Scientist: A glutamate on one helix of the target, a HEAT repeat domain-containing protein from Kocuria, sits among several loops of an antibody Fv.

The target is: MIGVRPVPGAAPVVRERLAQETDPRALTAFVGALGWVGGAQDLAVLSELARHRDESVALAAVESLERLGLPASVAALGPLVEDTRPRLAERAAVALTELGPAGRERLLGALDGDTPAVRPAHYALQLSAMRGAGRGVA

The starting Fv is: VH: EVQLVESGGGLVKPGGSLKLSCAASGFTFSMYMMSWVRQTPEKRLELVAHIRGGGSNKYYPDTVKGRFTISRDNAKNTLYLQMSSLKSEDTAMYYCTRLDLSYYAAAYWGQGTTLTVSS VL: DIVMTQSHKFMSTSVGDRVSITCKASQDVKKYVAWYQQRPGQSPKLLIYSASTRETGVPDRFTGSGSGTDFTFTISSVQAEDLAVYYCQQNYKLPYTFGGGTKLEIK

The predicted pose of the binder on its target:
């Protein structure tokens, strides 16, 4: 699904397939597709799937929340920075850096706490600063 | 808010039939796994039917297989449980539940509807 | 079917005490265990999922632990409103079976 161009009208088909799918590999693909063809109505479903027991599904949901790029994506991703799975927590933190000032403020708030979010937040903010230095524009 | 409201319970004689309904609101019904869970007079909880969002993937434990049928009407946001060949052991409070997509526990429960099977 | 066993049907405690309820699975269920609270006259309410993760809005005094076959639910400082029956459930393999329940009585 990553790199597939959106097909107009595909969202209902993706939702229908996702709702029935039990195979983790196929589920990962449909969750990823929803980031390309979906919208605000899919935020609740993607937010739940971002905590999925299969890590590939969870990672795909985080990527899709980031791709949708909606204000509510920040609220959905924030709690995941504390997830006990390191790759997922880091991916959520990185996604937050791509969601504007609200995402950055969520991560900065995590640095002030004494929670599992401190390390993923620190990593994501440092990575963002390195990329920003290369880009130069605010 | 998520709401689940069961209906259709009542008193039925052994061998009888009854259909339960669960009206759902506050979420995208067609995306979520749903289950019927019953609570016996002894306060035991048992999953008796399970259905995925599209309506085609269903599961029944052996205790009710062949007698109970779960179904859903995604256009009406309604879950059903058709029960036949009822036994006294089926006497229980029946709950409609919505399962979380990630950890498969019942995050939402209705208030339940009571089935009594008595001669 | 995976059998979930709660060895104590009843436990008596006092406000402020620490209480632990155990649940044993008949086979490895990884960490896929949920805990529910059912107060008198109410529907069950999810408190803990994935063995140790609190559901949103659940007070810190409720914790869960364990993996594999042995699971524990703990109330660190019992409150009067914690009078309820507590159920474990495995979410690993259908049917998602429940334990028999443990009724917590407050003296």

Colleague: That is Glu48, numbering sequentially along each chain, antibody chains included. Every structure and binding outcome here is computed, not measured.

Scientist: If heavy S56N is made, does binding suffer?

Colleague: Yes, predicted binding drops sharply. Heavy Ser56 in CDR-H2 hydrogen-bonds to target Gln20. The longer asparagine may not suit the loop as it stands, but the mutant has no reliable placement to show why.

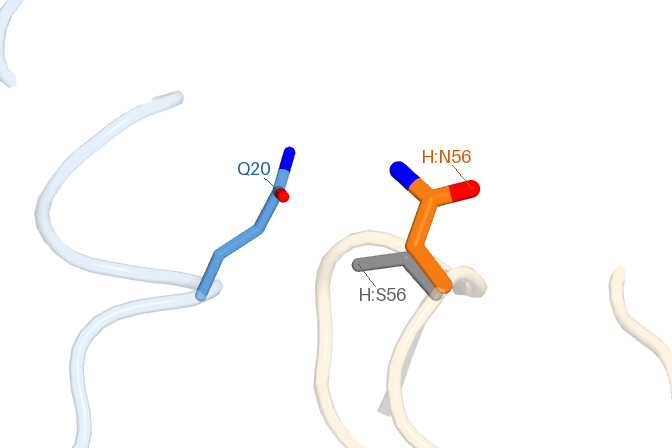
Heavy S56N overlaid on the starting pose near Gln20, with the old side chain gray, the new orange and target residues blue. These views use one predicted model apiece and draw its polar contacts as dashes; the text counts only contacts that most of the models share.

Scientist: Is heavy G53T a stronger binder, a weaker one, or unchanged?

Colleague: Much weaker, by prediction. Heavy Gly53 in CDR-H2 bonds backbone to backbone with target Ala19. With threonine the complex is uncertain; a branched side chain probably hinders that close approach.

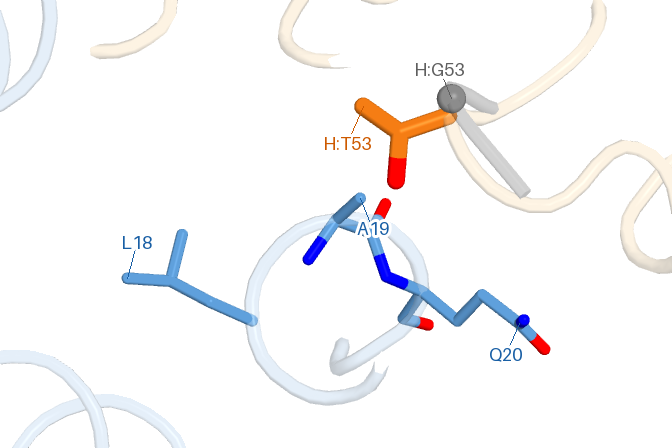
Heavy G53T overlaid on the starting pose near target Leu18, Ala19 and Gln20.

Scientist: Does heavy Y32T bind less well than the current lead?

Colleague: Yes, it is expected to. Heavy Tyr32 in CDR-H1 rests against target Val45 and Glu48 and hydrogen-bonds to the latter. Threonine is probably too short for that, and no dependable binding mode emerges.

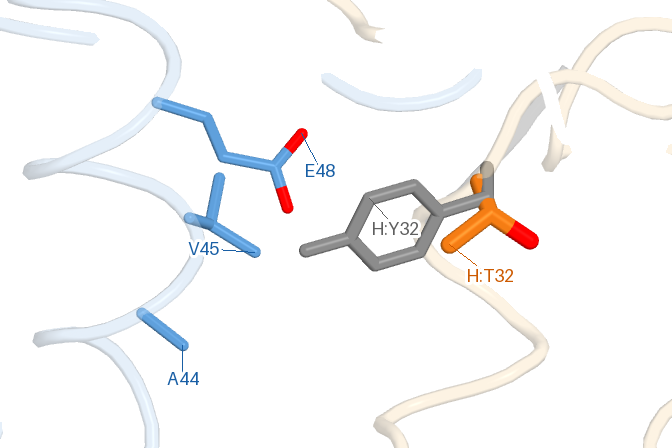
Heavy Y32T with target Ala44, Val45 and Glu48.

Scientist: Before I order heavy R98Y/Y104E, does it hurt?

Colleague: Yes, modelled binding suffers badly. In CDR-H3, Arg98 forms a salt bridge with target Glu48, while Tyr104 hydrogen-bonds to target His52 and lies against target Arg53. The mutant cannot be placed with confidence, and neither mutation can be blamed alone.

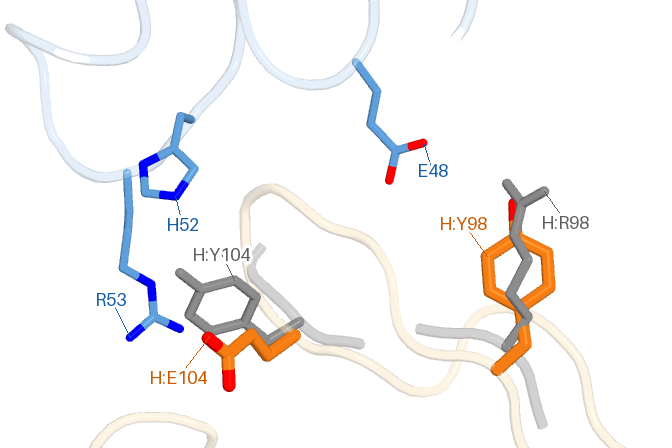
Heavy R98Y/Y104E with target Glu48, His52 and Arg53.

Scientist: Does light Y92D lose or gain affinity?

Colleague: Neither, in the prediction. This CDR-L3 position only grazes target Arg53, as tyrosine or aspartate, so the opposite charge yields no salt bridge. Heavy Asn57 loses its bond to the target Gln20 backbone at no evident cost. The starting design stays.

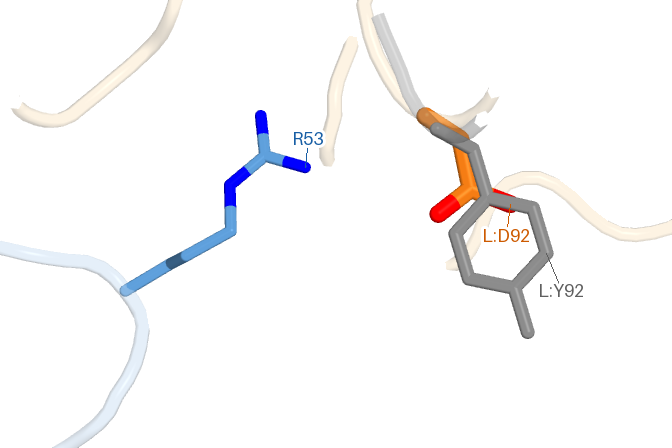
Light Y92D with target Arg53.

Scientist: Would heavy L101M strengthen the grip?

Colleague: No, it greatly weakens the predicted grip. Heavy Leu101 in CDR-H3 nestles against target Val45, Glu48 and Leu49, its backbone bonded to Glu48. Methionine gives no settled complex, suggesting that hydrophobicity without leucine's compact, branched shape is insufficient.

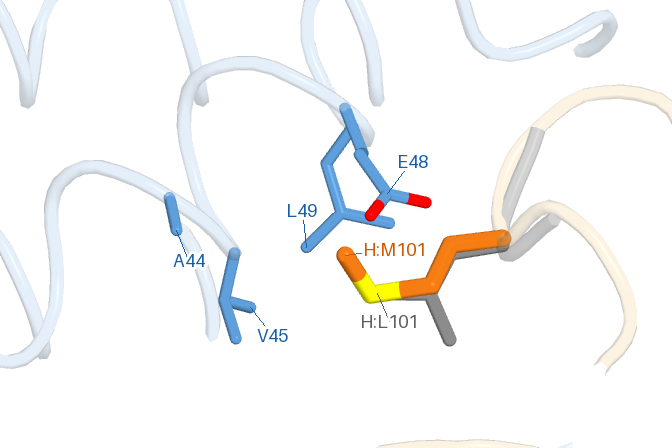
Heavy L101M overlaid on the starting pose near target Val45, Glu48 and Leu49.

Scientist: Would binding suffer with heavy L101H?

Colleague: Yes, computed binding falls steeply, and the docking becomes uncertain. A polar ring is probably a poor substitute for leucine against the target's nonpolar Val45 and Leu49.

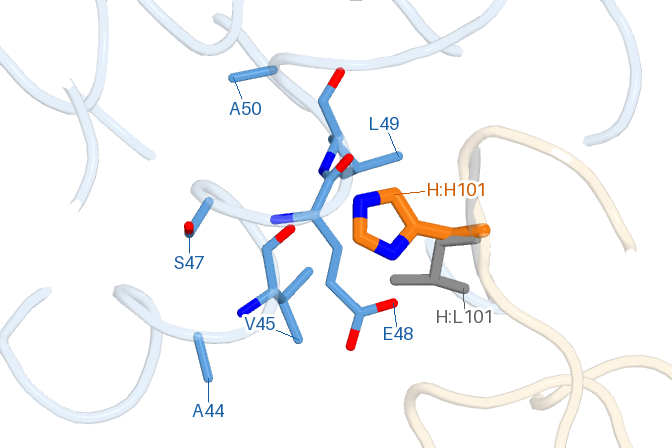
Heavy L101H overlaid on the starting pose near target Val45, Glu48 and Leu49.

Scientist: Sort light Y92N for me: stronger, weaker or no change?

Colleague: Essentially no predicted change, so it is not kept. Asparagine just brushes target Arg53, like tyrosine and aspartate. This side chain seems to contribute little.

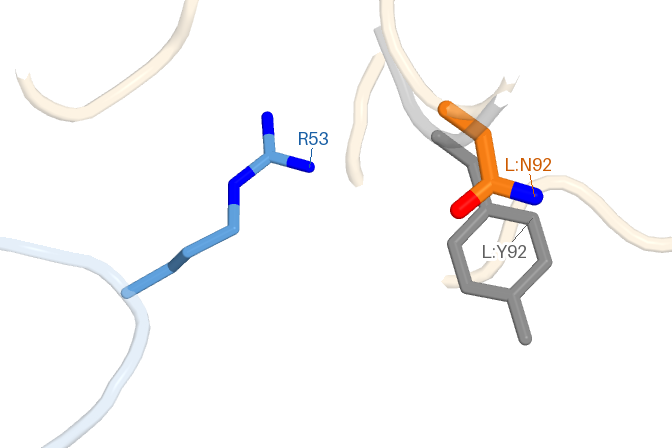
Light Y92N with target Arg53.

Scientist: Does heavy R52T/D100E bind less well than the current lead?

Colleague: No, about as well in the model, so the lead stands. Heavy Arg52 in CDR-H2 bonds to the target Glu21 backbone and leans on Thr22; threonine only skims target Ala19 and Gln20. In CDR-H3, Glu100 keeps Asp100's negative charge near target Glu48. Heavy Ser56 gains packing against target Gln20, but heavy Tyr32 leaves target Val45, and target Glu48 loses its salt bridge with heavy Arg98 and its backbone bond to heavy Ser102. The contacts don't explain why that costs so little.

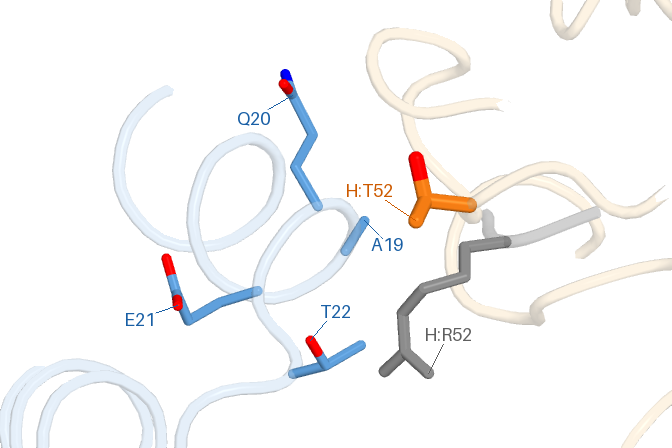
Heavy R52T with target Ala19, Gln20, Glu21 and Thr22.

Scientist: Before heavy Y104W goes on the order sheet, does it hurt binding?

Colleague: Yes, severely, the prediction says. Tryptophan lacks tyrosine's hydroxyl and is bulkier, so it may fit poorly against target His52 and Arg53. No trustworthy arrangement of the mutant is available to confirm that.

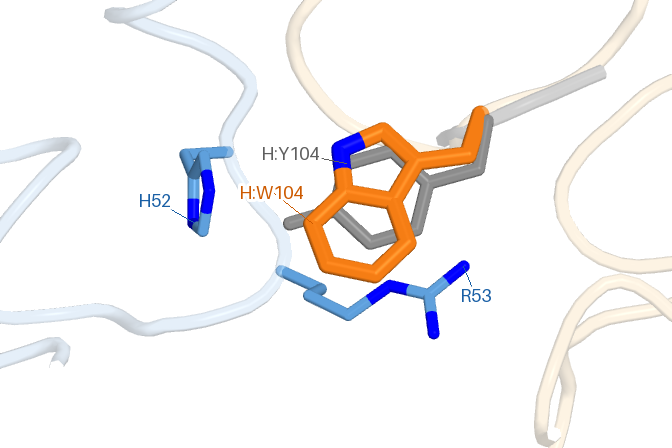
Heavy Y104W overlaid on the starting pose near target His52 and Arg53.

Scientist: Does heavy R52N gain or lose affinity?

Colleague: It gains predicted affinity and becomes the current lead. Arginine's contacts with target Glu21 and Thr22 give way to a hydrogen bond from asparagine to the target Gln20 backbone, which heavy Asn57 releases. A short amide may secure that backbone more economically than a long, flexible side chain secures its neighbours.

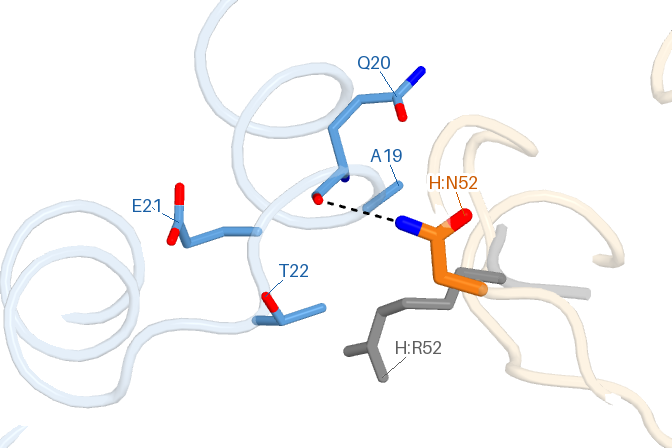
Heavy R52N with target Ala19, Gln20, Glu21 and Thr22.

Scientist: Would adding light E55H tighten the grip?

Colleague: No, modelled binding stays roughly where it is, and the mutation is dropped. Neither residue at this CDR-L2 position makes lasting contact with the target.

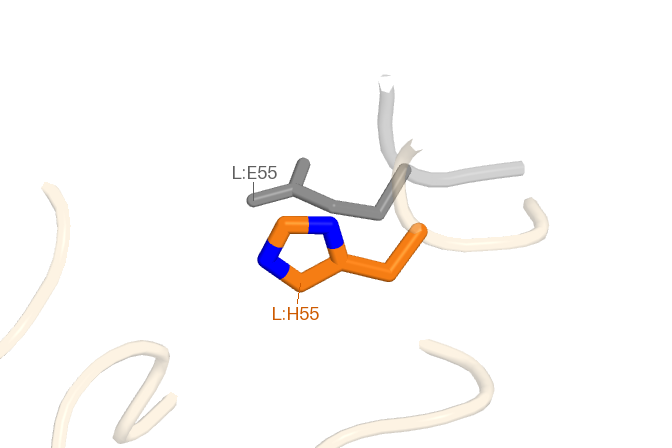
Light E55H, with no target residue close enough to draw.

Scientist: If heavy L101F is made, does binding suffer?

Colleague: Yes, a large loss is predicted, with no convincing bound structure. Phenylalanine is hydrophobic, but its broad ring probably cannot copy leucine's fit among target Val45, Glu48 and Leu49. All three replacements point to shape.

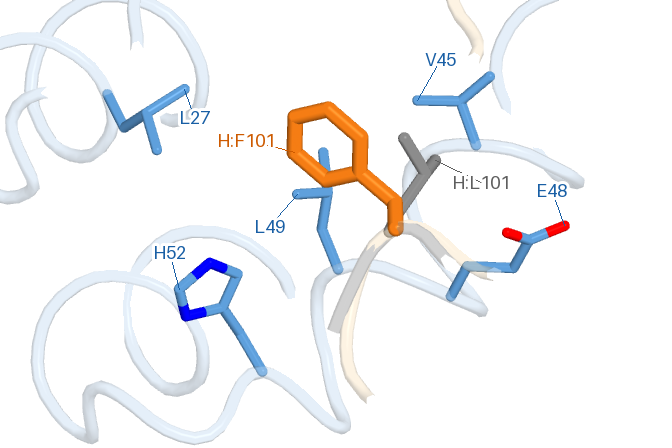
Heavy L101F with target Leu27, Val45, Glu48, Leu49 and His52.

Scientist: Which bin for heavy Y32T/G54N: stronger, weaker or unchanged?

Colleague: Far weaker, as computed, and its placement is unresolved. In the current lead, heavy Tyr32 hydrogen-bonds to target Glu48, and heavy Gly54 in CDR-H2 pairs its backbone with target Ala19. Y32T alone is unfavorable in the starting design, so G54N's share is unknown.

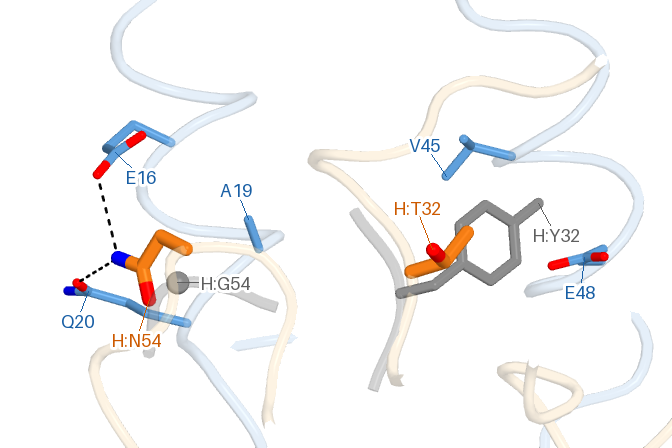
Heavy Y32T/G54N with target Ala19, Gln20, Val45 and Glu48.

Scientist: Does heavy D100S bind less well than the current lead?

Colleague: No, it is predicted to bind better, and it joins R52N in the lead. Heavy Asp100 holds a negative charge beside target Glu48, whereas neutral serine scarcely touches it. Relief of that repulsion probably outweighs heavy Ser102 losing its bonds to the backbones of target Glu48 and His52.

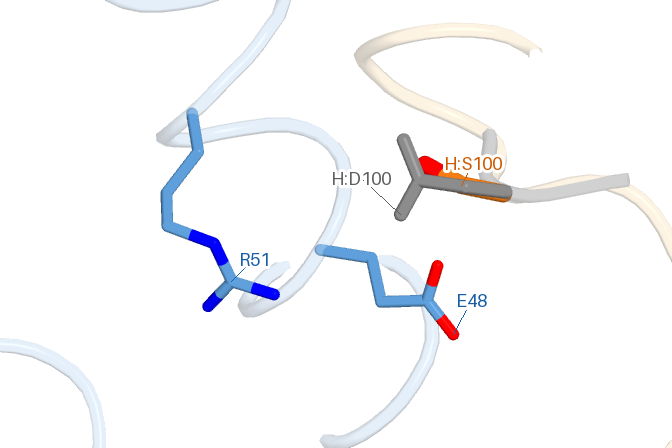
Heavy D100S with target Glu48 and Arg51.

Scientist: Before I order heavy S56N/A105D, does it do harm?

Colleague: No, it helps predicted binding, and both mutations are kept. Heavy Ser56 hydrogen-bonds to target Gln20 through backbone and side chain; asparagine instead lies against Gln20 and bonds to its backbone. Heavy Gly53 and Gly54 lose backbone bonds to target Ala19 and Gln20, respectively. Heavy position 105 in CDR-H3 has no stable target contact either way. S56N alone fares badly in the starting design, so the difference may come from A105D or the earlier mutations, perhaps nearby Asn52. Neither new mutation can take sole credit.

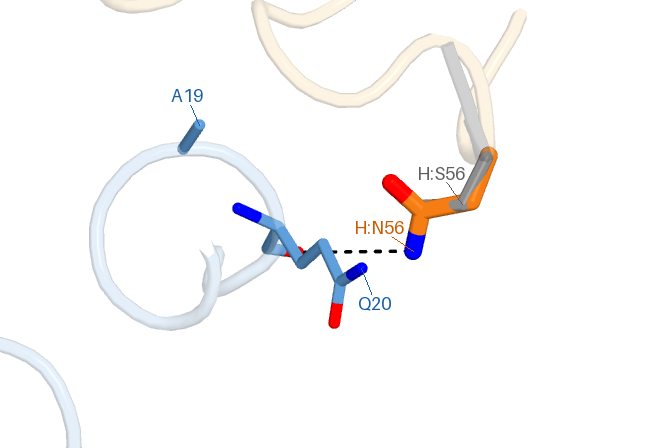
Heavy S56N with target Ala19 and Gln20.

Scientist: Which design is best overall?

Colleague: Heavy R52N/S56N/D100S/A105D, predicted to bind far better than the start, with a confidently modelled interface.

Its sequence is: VH: EVQLVESGGGLVKPGGSLKLSCAASGFTFSMYMMSWVRQTPEKRLELVAHINGGGNNKYYPDTVKGRFTISRDNAKNTLYLQMSSLKSEDTAMYYCTRLSLSYYDAAYWGQGTTLTVSS VL: DIVMTQSHKFMSTSVGDRVSITCKASQDVKKYVAWYQQRPGQSPKLLIYSASTRETGVPDRFTGSGSGTDFTFTISSVQAEDLAVYYCQQNYKLPYTFGGGTKLEIK

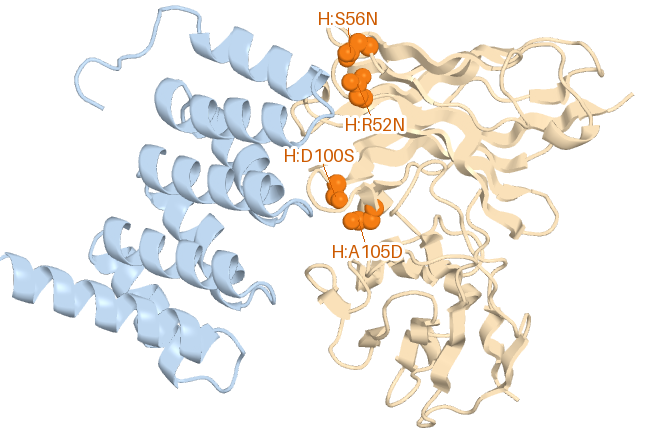
The final complex, with the target pale blue, the binder pale orange and side chains differing from the start as orange spheres.

Scientist: So what does this target want from a binder?

Colleague: The predictions favor leucine at heavy 101 against target Val45 and Leu49, and tyrosine at heavy 104 against target His52 and Arg53. Around target Glu48, they favor heavy Tyr32 and a small, neutral residue at heavy 100. Heavy Arg98 supplies a salt bridge there, though its individual worth is unsettled. Along target Ala19 and Gln20, they favor heavy Gly53 and Asn52, with Gly54 retained and Asn56 supported only in the final combination. Light 55 and 92 seem indifferent to the mutations tried. They argue against an acid beside target Glu48, threonine at heavy 32 or 53, and even conservative-looking swaps at heavy 101 and 104.